Mutations in a minibinder against a Bacillales DUF779 protein

The target is a DUF779 domain-containing protein from Bacillales, or possibly one domain of it. Its site consists largely of loops, where aromatic side chains lie near acidic ones.

Target sequence: MVKRVEVTPEALQMIRFLKEKHGPIMFHQSGGCCEGSAPMCYKQGDFQVGSVDLLLETIDEDVPFYMHEALYRYNKHTQIIVDLIDGFGSGFSLESLEGKSFLSRSRMFTDEEYAEIKKSL

Starting minibinder, 67 residues: SALRELEEFAREFRAAAERLGAEEYQRALESFVERVRRAPERFSEELVREALEFWRLLLEKIEEARQ

A model of the two together, with the target as the first chain:
């Protein structure tokens, strides 16, 4: 079954490391209608999830990925792929303590994928 | 407040970052300060204080690397 959010092997490894180090974590992605918005990784409870935040996926069984509804409307036809790169990203995100930065890559769902995925949100 | 402490530190960090050539880190810190300022209710005081400690330690590491 296709997912709204996938992760690369490198990102998954970091997610598991951060869970071990910090306990329960979450992702939140916001931004304007423009490219370049990065997902932020916080400890659960440190960022206050509100009614404007849509739960797109639960990664690795227990890591929720939220997206602001305004950004979701711009991205509803795309799969988000969370990747990990070296370097220092913007803001404060847990992976930054390890010298890394999460980022979102995207691809369009196929017509068949989208027909299936739109049933679920 | 933790936000006011963070803002004060960001000004101190700017001076040090300019001297040390670490403007990338200063831009990241200023971006975080702006996110909190725009919606302070969305960020726990604990998160803001953890960010303060992270940035303090980062500055110490940059200073050590530049000596």
């Amino acid at each position: 079954m296709v997912k709204r959010v996938e992760v690369t092997p490198e990102a998954l490894q970091m997610i598991r490391f951060l869970k071990e180090k910090h306990g329960p974590i979450m992702f939140h992605q916001s931004g304007g209608c423009c490219e370049g918005s990065a997902p932020m990784c916080y400890k659960q409870g440190d960022f206050q999830v509100g009614s404007v935040d849509l739960l797109l996926e639960t990664i690795d069984e227990d890591v929720p990925f939220y997206m602001h509804e305004a950004l979701y409307r711009y991205n509803k036809h795309t799969q988000i792929i969370v990747d990990l790169i070296d370097g220092f990203g913007s803001g404060f995100s847990l992976e930054s303590l390890e010298g890394k930065s999460f980022l979102s890559r995207s691809r369009m769902f196929t017509d068949e994928e989208y027909a299936e995925i739109k049933k679920s949100l | 407040s933790a936000l006011r402490e963070l803002e004060e530190f960001a000004r101190e960090f700017r001076a040090a970052a300019e001297r040390l050539g670490a403007e990338e880190y200063q831009r990241a810190l200023e971006s975080f300060v702006e996110r909190v300022r725009r919606a302070p209710e969305r960020f726990s005081e604990e998160l803001v204080r953890e960010a303060l400690e992270f940035w303090r330690l980062l500055l110490e590491k940059i200073e050590e690397a530049r000596q």

At the start, binder helices 2 and 3 cover target Phe88 and Phe92, while the loop between them meets target Tyr42, Asp46, Phe47, Gln48 and Asp53. Each variant mutates the template, meaning the best binder so far. All structures and binding outcomes here are computational estimates, and none has been measured.

1. Q: What does R35F, in helix 2, do? A: It is expected to hurt. Binder Arg35 rests against target Met40, whereas the phenylalanine variant cannot be placed reliably on the target. A flexible, charged side chain gives way to a rigid ring, but the cause of the setback is unclear.

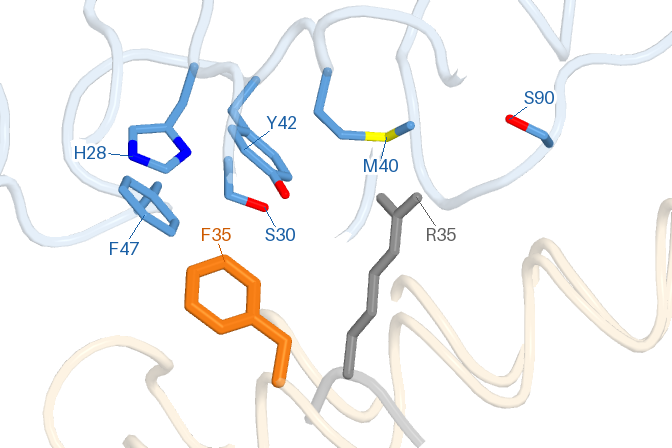
R35F near target Met40, Tyr42 and Phe47, with the old side chain gray, the new one orange and target residues blue. Each close-up shows one of several predicted models, with close polar atoms joined by dashes; the text follows the consensus of the predictions, so the two can differ.

2. Q: What about R35N together with F43H, in the loop? A: The pair scores below the template and has no dependable binding geometry. Binder Phe43 normally lies against target Tyr42 and Phe47. A more polar histidine may suit those rings less well, though shortening binder Arg35 beside target Met40 could also be responsible.

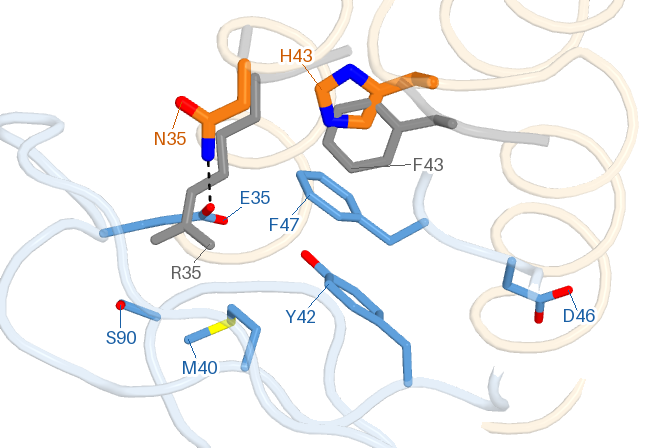
R35N and F43H with target Met40, Tyr42, Asp46 and Phe47.

3. Q: How does S31G, in helix 2, fare? A: Predicted affinity decreases. Binder Ser31 only grazes target Ser90 and Gly91, and the variant's placement is uncertain, so contacts explain little. Glycine's flexibility may destabilize the helix.

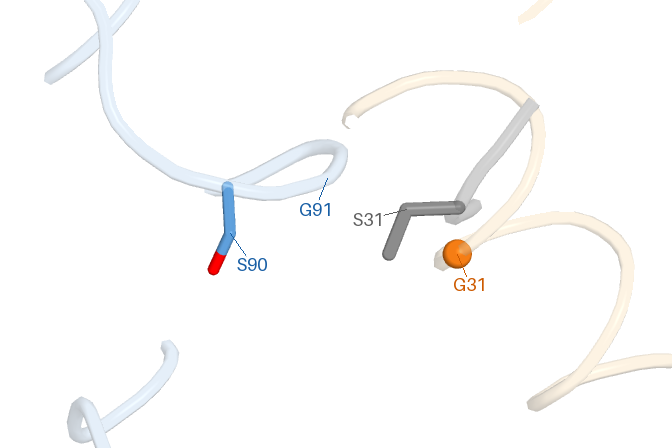
S31G beside target Ser90 and Gly91.

4. Q: What follows from R42H, in the loop? A: It is predicted to weaken binding. Binder Arg42 lies against target Phe47, hydrogen bonds to the backbone of Gln48 and forms a salt bridge with Asp53. The variant finds no convincing position, perhaps because histidine, shorter and mostly neutral, cannot supply that bridge.

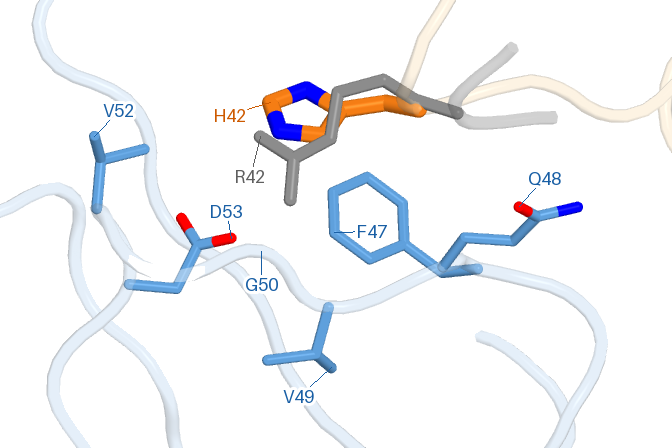
R42H with target Phe47, Gln48 and Asp53.

5. Q: What happens with W55F, in helix 3? A: The modelled interface improves, and this variant becomes the template. Binder Trp55 touches target Phe88, while Phe55 touches both Phe88 and Phe92. The smaller ring plausibly settles more easily against this aromatic loop.

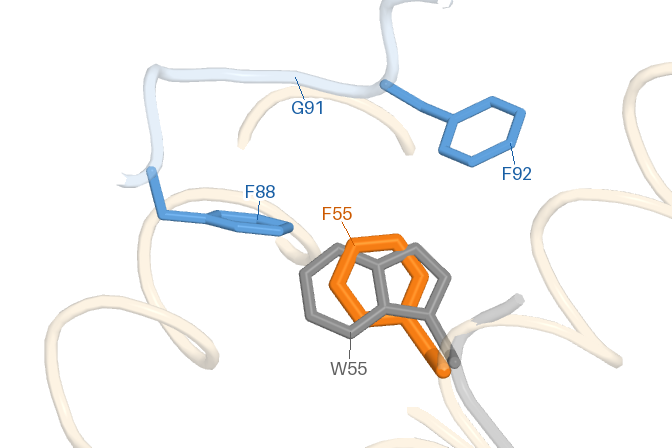
W55F with target Phe88, Gly91 and Phe92.

6. Q: And L47F, earlier in the same helix? A: Predicted affinity increases, so the mutation joins W55F in the template. Binder Phe47 meets the same target residues as leucine did, Tyr42, Asp46 and Phe92, while binder Ser44 loses its hydrogen bonds and packing with target Asp46. The ring may fit more snugly, but the contacts alone do not explain the gain.

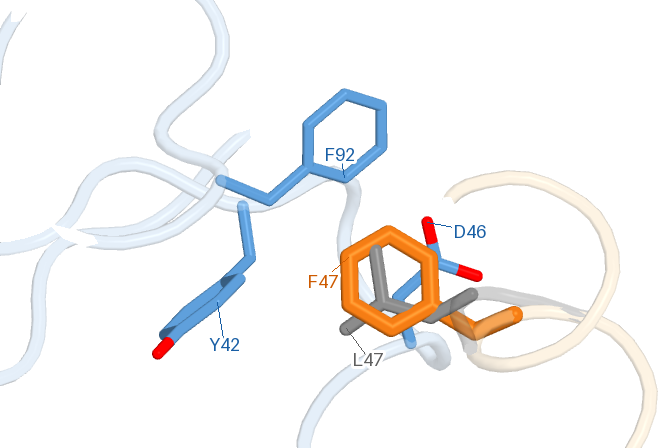
L47F with target Tyr42, Asp46 and Phe92.

7. Q: How does the loop respond to R42K? A: The modelled interface deteriorates sharply, leaving no trustworthy arrangement of the complex. Lysine keeps the positive charge but lacks arginine's flat guanidinium group. Engaging target Phe47, Gln48 and Asp53 together probably takes arginine's shape and hydrogen bond donors as well as its charge.

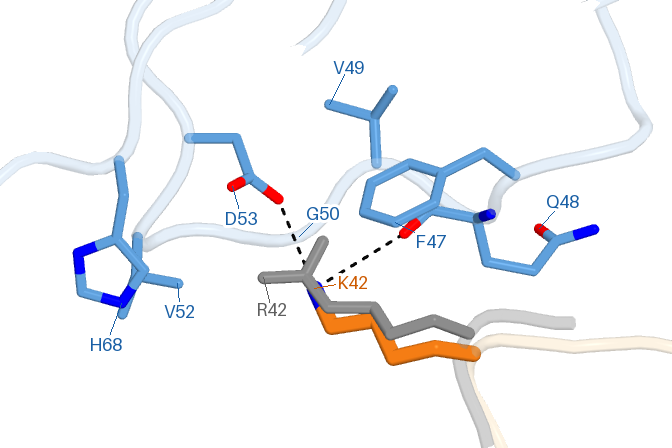
R42K with target Phe47, Gln48 and Asp53.

8. Q: What comes of R42E with E50Q, in helix 3? A: The variant scores far below the template and cannot be positioned with confidence. Glutamate at binder position 42 would likely repel target Asp53. Glutamine removes the charge of binder Glu50 near target Asp46, but also gives up its salt bridge with target Lys43. The two effects cannot be separated here.

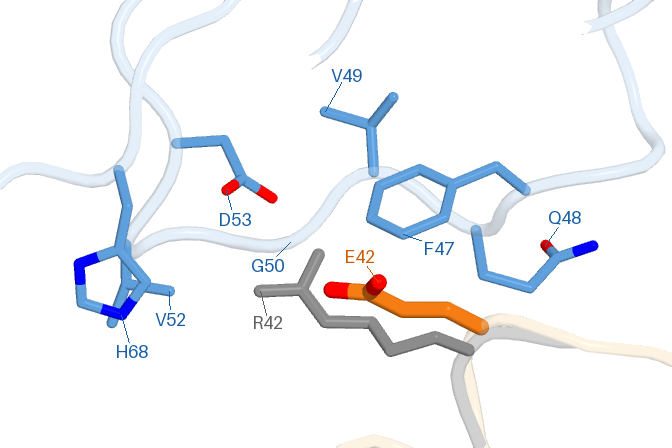
R42E, with the variant laid onto the earlier design's pose, near target Phe47, Gln48 and Asp53.

9. Q: What do F32S, in helix 2, and E41Q, in the loop, do together? A: They are expected to hurt greatly. Binder Phe32 covers target Gly91 and Phe92; serine keeps only Phe92, adding a hydrogen bond to its backbone. Binder position 41 merely brushes target Gln48 either way. Nearby packing shifts: binder Leu6 and Val36 reach target Phe92 as binder Phe54 leaves it, and hydrogen bonds to the backbone of target Phe88 and Gly91 disappear. Losing the ring is a plausible cause, though neither mutation is tested alone.

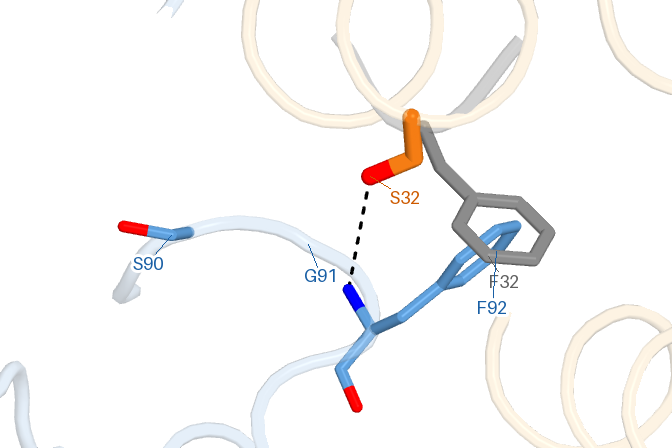
F32S with target Ser90, Gly91 and Phe92.

10. Q: What about F32Y on its own? A: Predicted affinity decreases steeply. Tyrosine still covers target Gly91 and Phe92, but binder Glu24 loses its packing on target Phe88 and its hydrogen bond to that residue's backbone. The added hydroxyl may be hard to accommodate in a close, nonpolar fit.

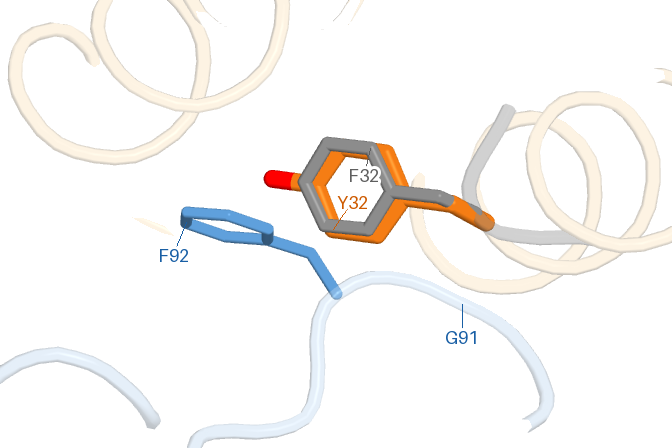
F32Y beside target Gly91 and Phe92.

11. Q: Where does F47I leave the binder? A: It scores about level with the template, which keeps Phe47. Isoleucine preserves the contacts with target Tyr42, Asp46 and Phe92, and binder Ser44 regains its hydrogen bonds to target Asp46. An aromatic ring therefore seems optional here.

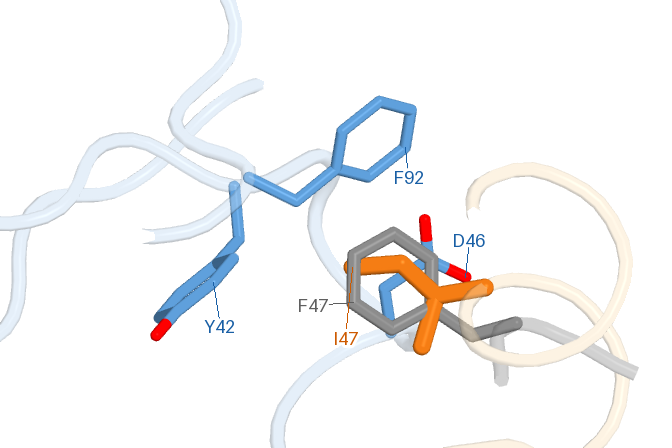
F47I with target Tyr42, Asp46 and Phe92.

12. Q: What is the effect of E46S, in helix 3? A: Predicted affinity is essentially unchanged, and the mutation is not kept. Neither glutamate nor serine at this binder position makes lasting contact with the target, which probably explains the indifference.

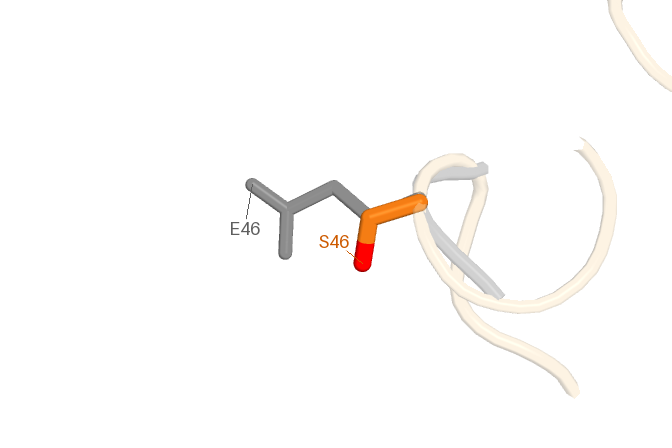
E46S, with no target residue close enough to be drawn.

13. Q: How does F47M compare with the template? A: It is predicted to weaken binding. Methionine touches target Tyr42 and Asp46 but misses Phe92. Binder Ser44 regains a backbone hydrogen bond to target Asp46, while binder Phe43 leaves target Tyr42 and binder Glu24 loses its hydrogen bond to target Phe88. A flexible, unbranched chain may brace this region less well than phenylalanine or isoleucine.

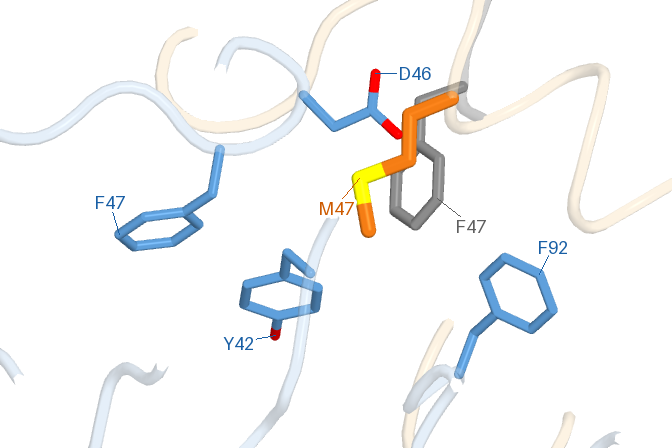
F47M with target Tyr42, Asp46, Phe47 and Phe92.

14. Q: What results from E24A, in helix 2, with S44D, in the loop? A: The modelled interface holds roughly steady, and the template stays. Alanine gives up the hydrogen bond to target Phe88 and scarcely reaches it. Binder Asp44 gains packing and a backbone hydrogen bond with target Asp46, but brings like charges together, and binder Ala28 gains contact with target Ser90. Gains and losses may cancel.

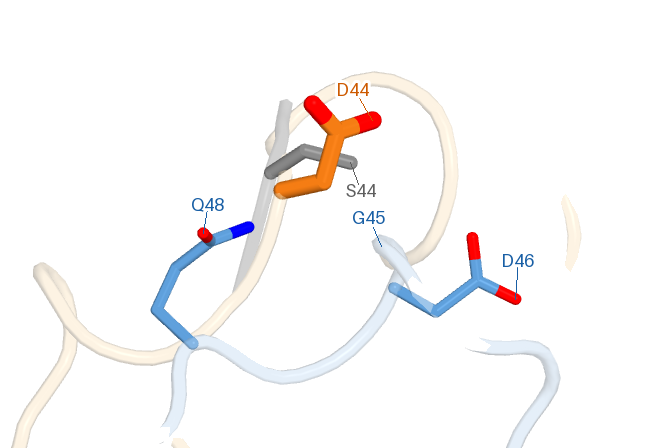
S44D with target Gly45, Asp46 and Gln48.

15. Q: What happens when R35F and F47I are combined? A: The modelled interface improves greatly, and both enter the template. Binder position 35 trades target Met40 for target Phe47, and binder Ile47 keeps target Asp46 and Phe92 while leaving Tyr42. Binder Phe43 extends to target Asp46 and Phe92, binder Phe54 reaches target Ser96, and binder Glu24 and Tyr25 release target Phe88. Since F47I alone is neutral, the new ring appears to make the difference in this setting. Yet R35F is expected to hurt the starting design, so its benefit probably depends on binder Ile47, Phe55 or both.

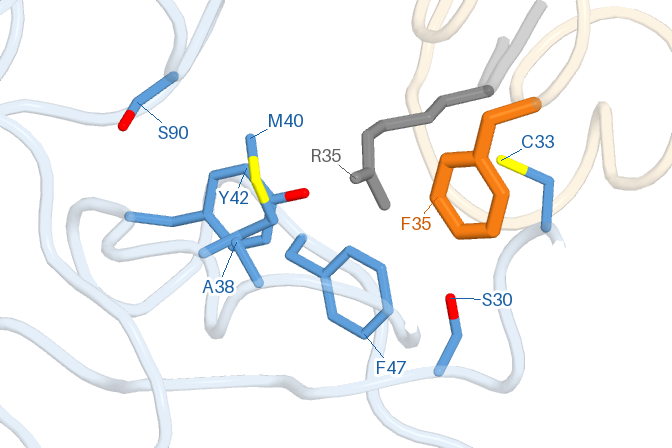
R35F with target Met40, Tyr42 and Phe47.

16. Q: What do R42S and K61E, in helix 3 for the latter, bring? A: They are predicted to weaken binding severely, and no reliable complex emerges. Serine cannot reproduce arginine's salt bridge to target Asp53, while glutamate replaces a lysine that leans on target Leu97. The other substitutions of binder Arg42 make its loss the likelier cause, but K61E may contribute.

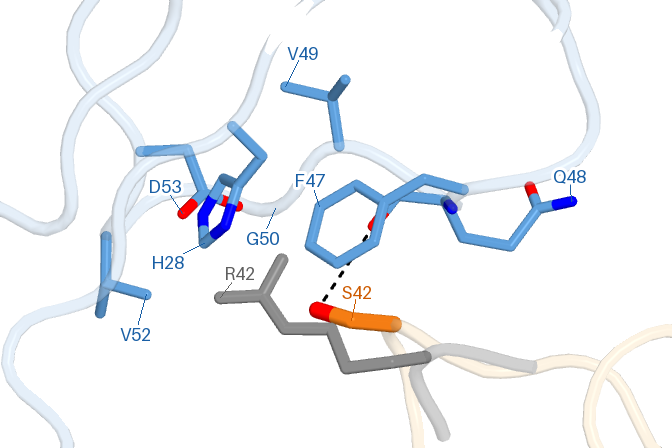
R42S with target Phe47, Gln48 and Asp53.

The best design is variant 15, which carries R35F, L47I and W55F relative to the start. It scores far above the starting binder, and its interface is predicted with confidence.

Final sequence: SALRELEEFAREFRAAAERLGAEEYQRALESFVEFVRRAPERFSEEIVREALEFFRLLLEKIEEARQ

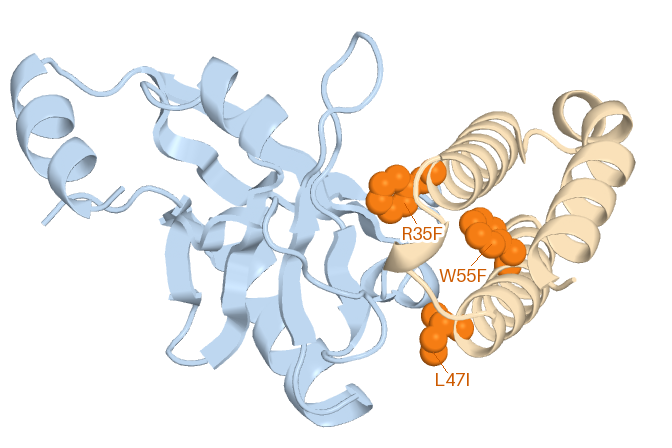
The final complex, with the target pale blue, the binder pale orange and side chains that differ from the start as orange spheres.

What, then, does this target want? The predictions favor an arginine anchor beside a broad hydrophobic surface. Binder Arg42 ties together target Phe47, Gln48 and Asp53. Phenylalanines at binder positions 35 and 43 meet target Phe47, with Phe35 favored in the company of binder Ile47 and Phe55. Binder Phe32, Phe43, Ile47, Ala51, Phe54 and Phe55 surround target Phe92. Farther along helix 3, binder Leu57 and Lys61 meet target Leu97, and binder Leu58 and Ile62 meet target Phe88, though none of these is tested alone.

The predictions disfavor replacing binder Arg42, even with lysine, and placing glycine at position 31, tyrosine at 32 or methionine at 47. More polar residues at binder positions 32, 35 and 43 also look unfavorable, although the evidence for serine, asparagine and histidine there comes only from paired mutations.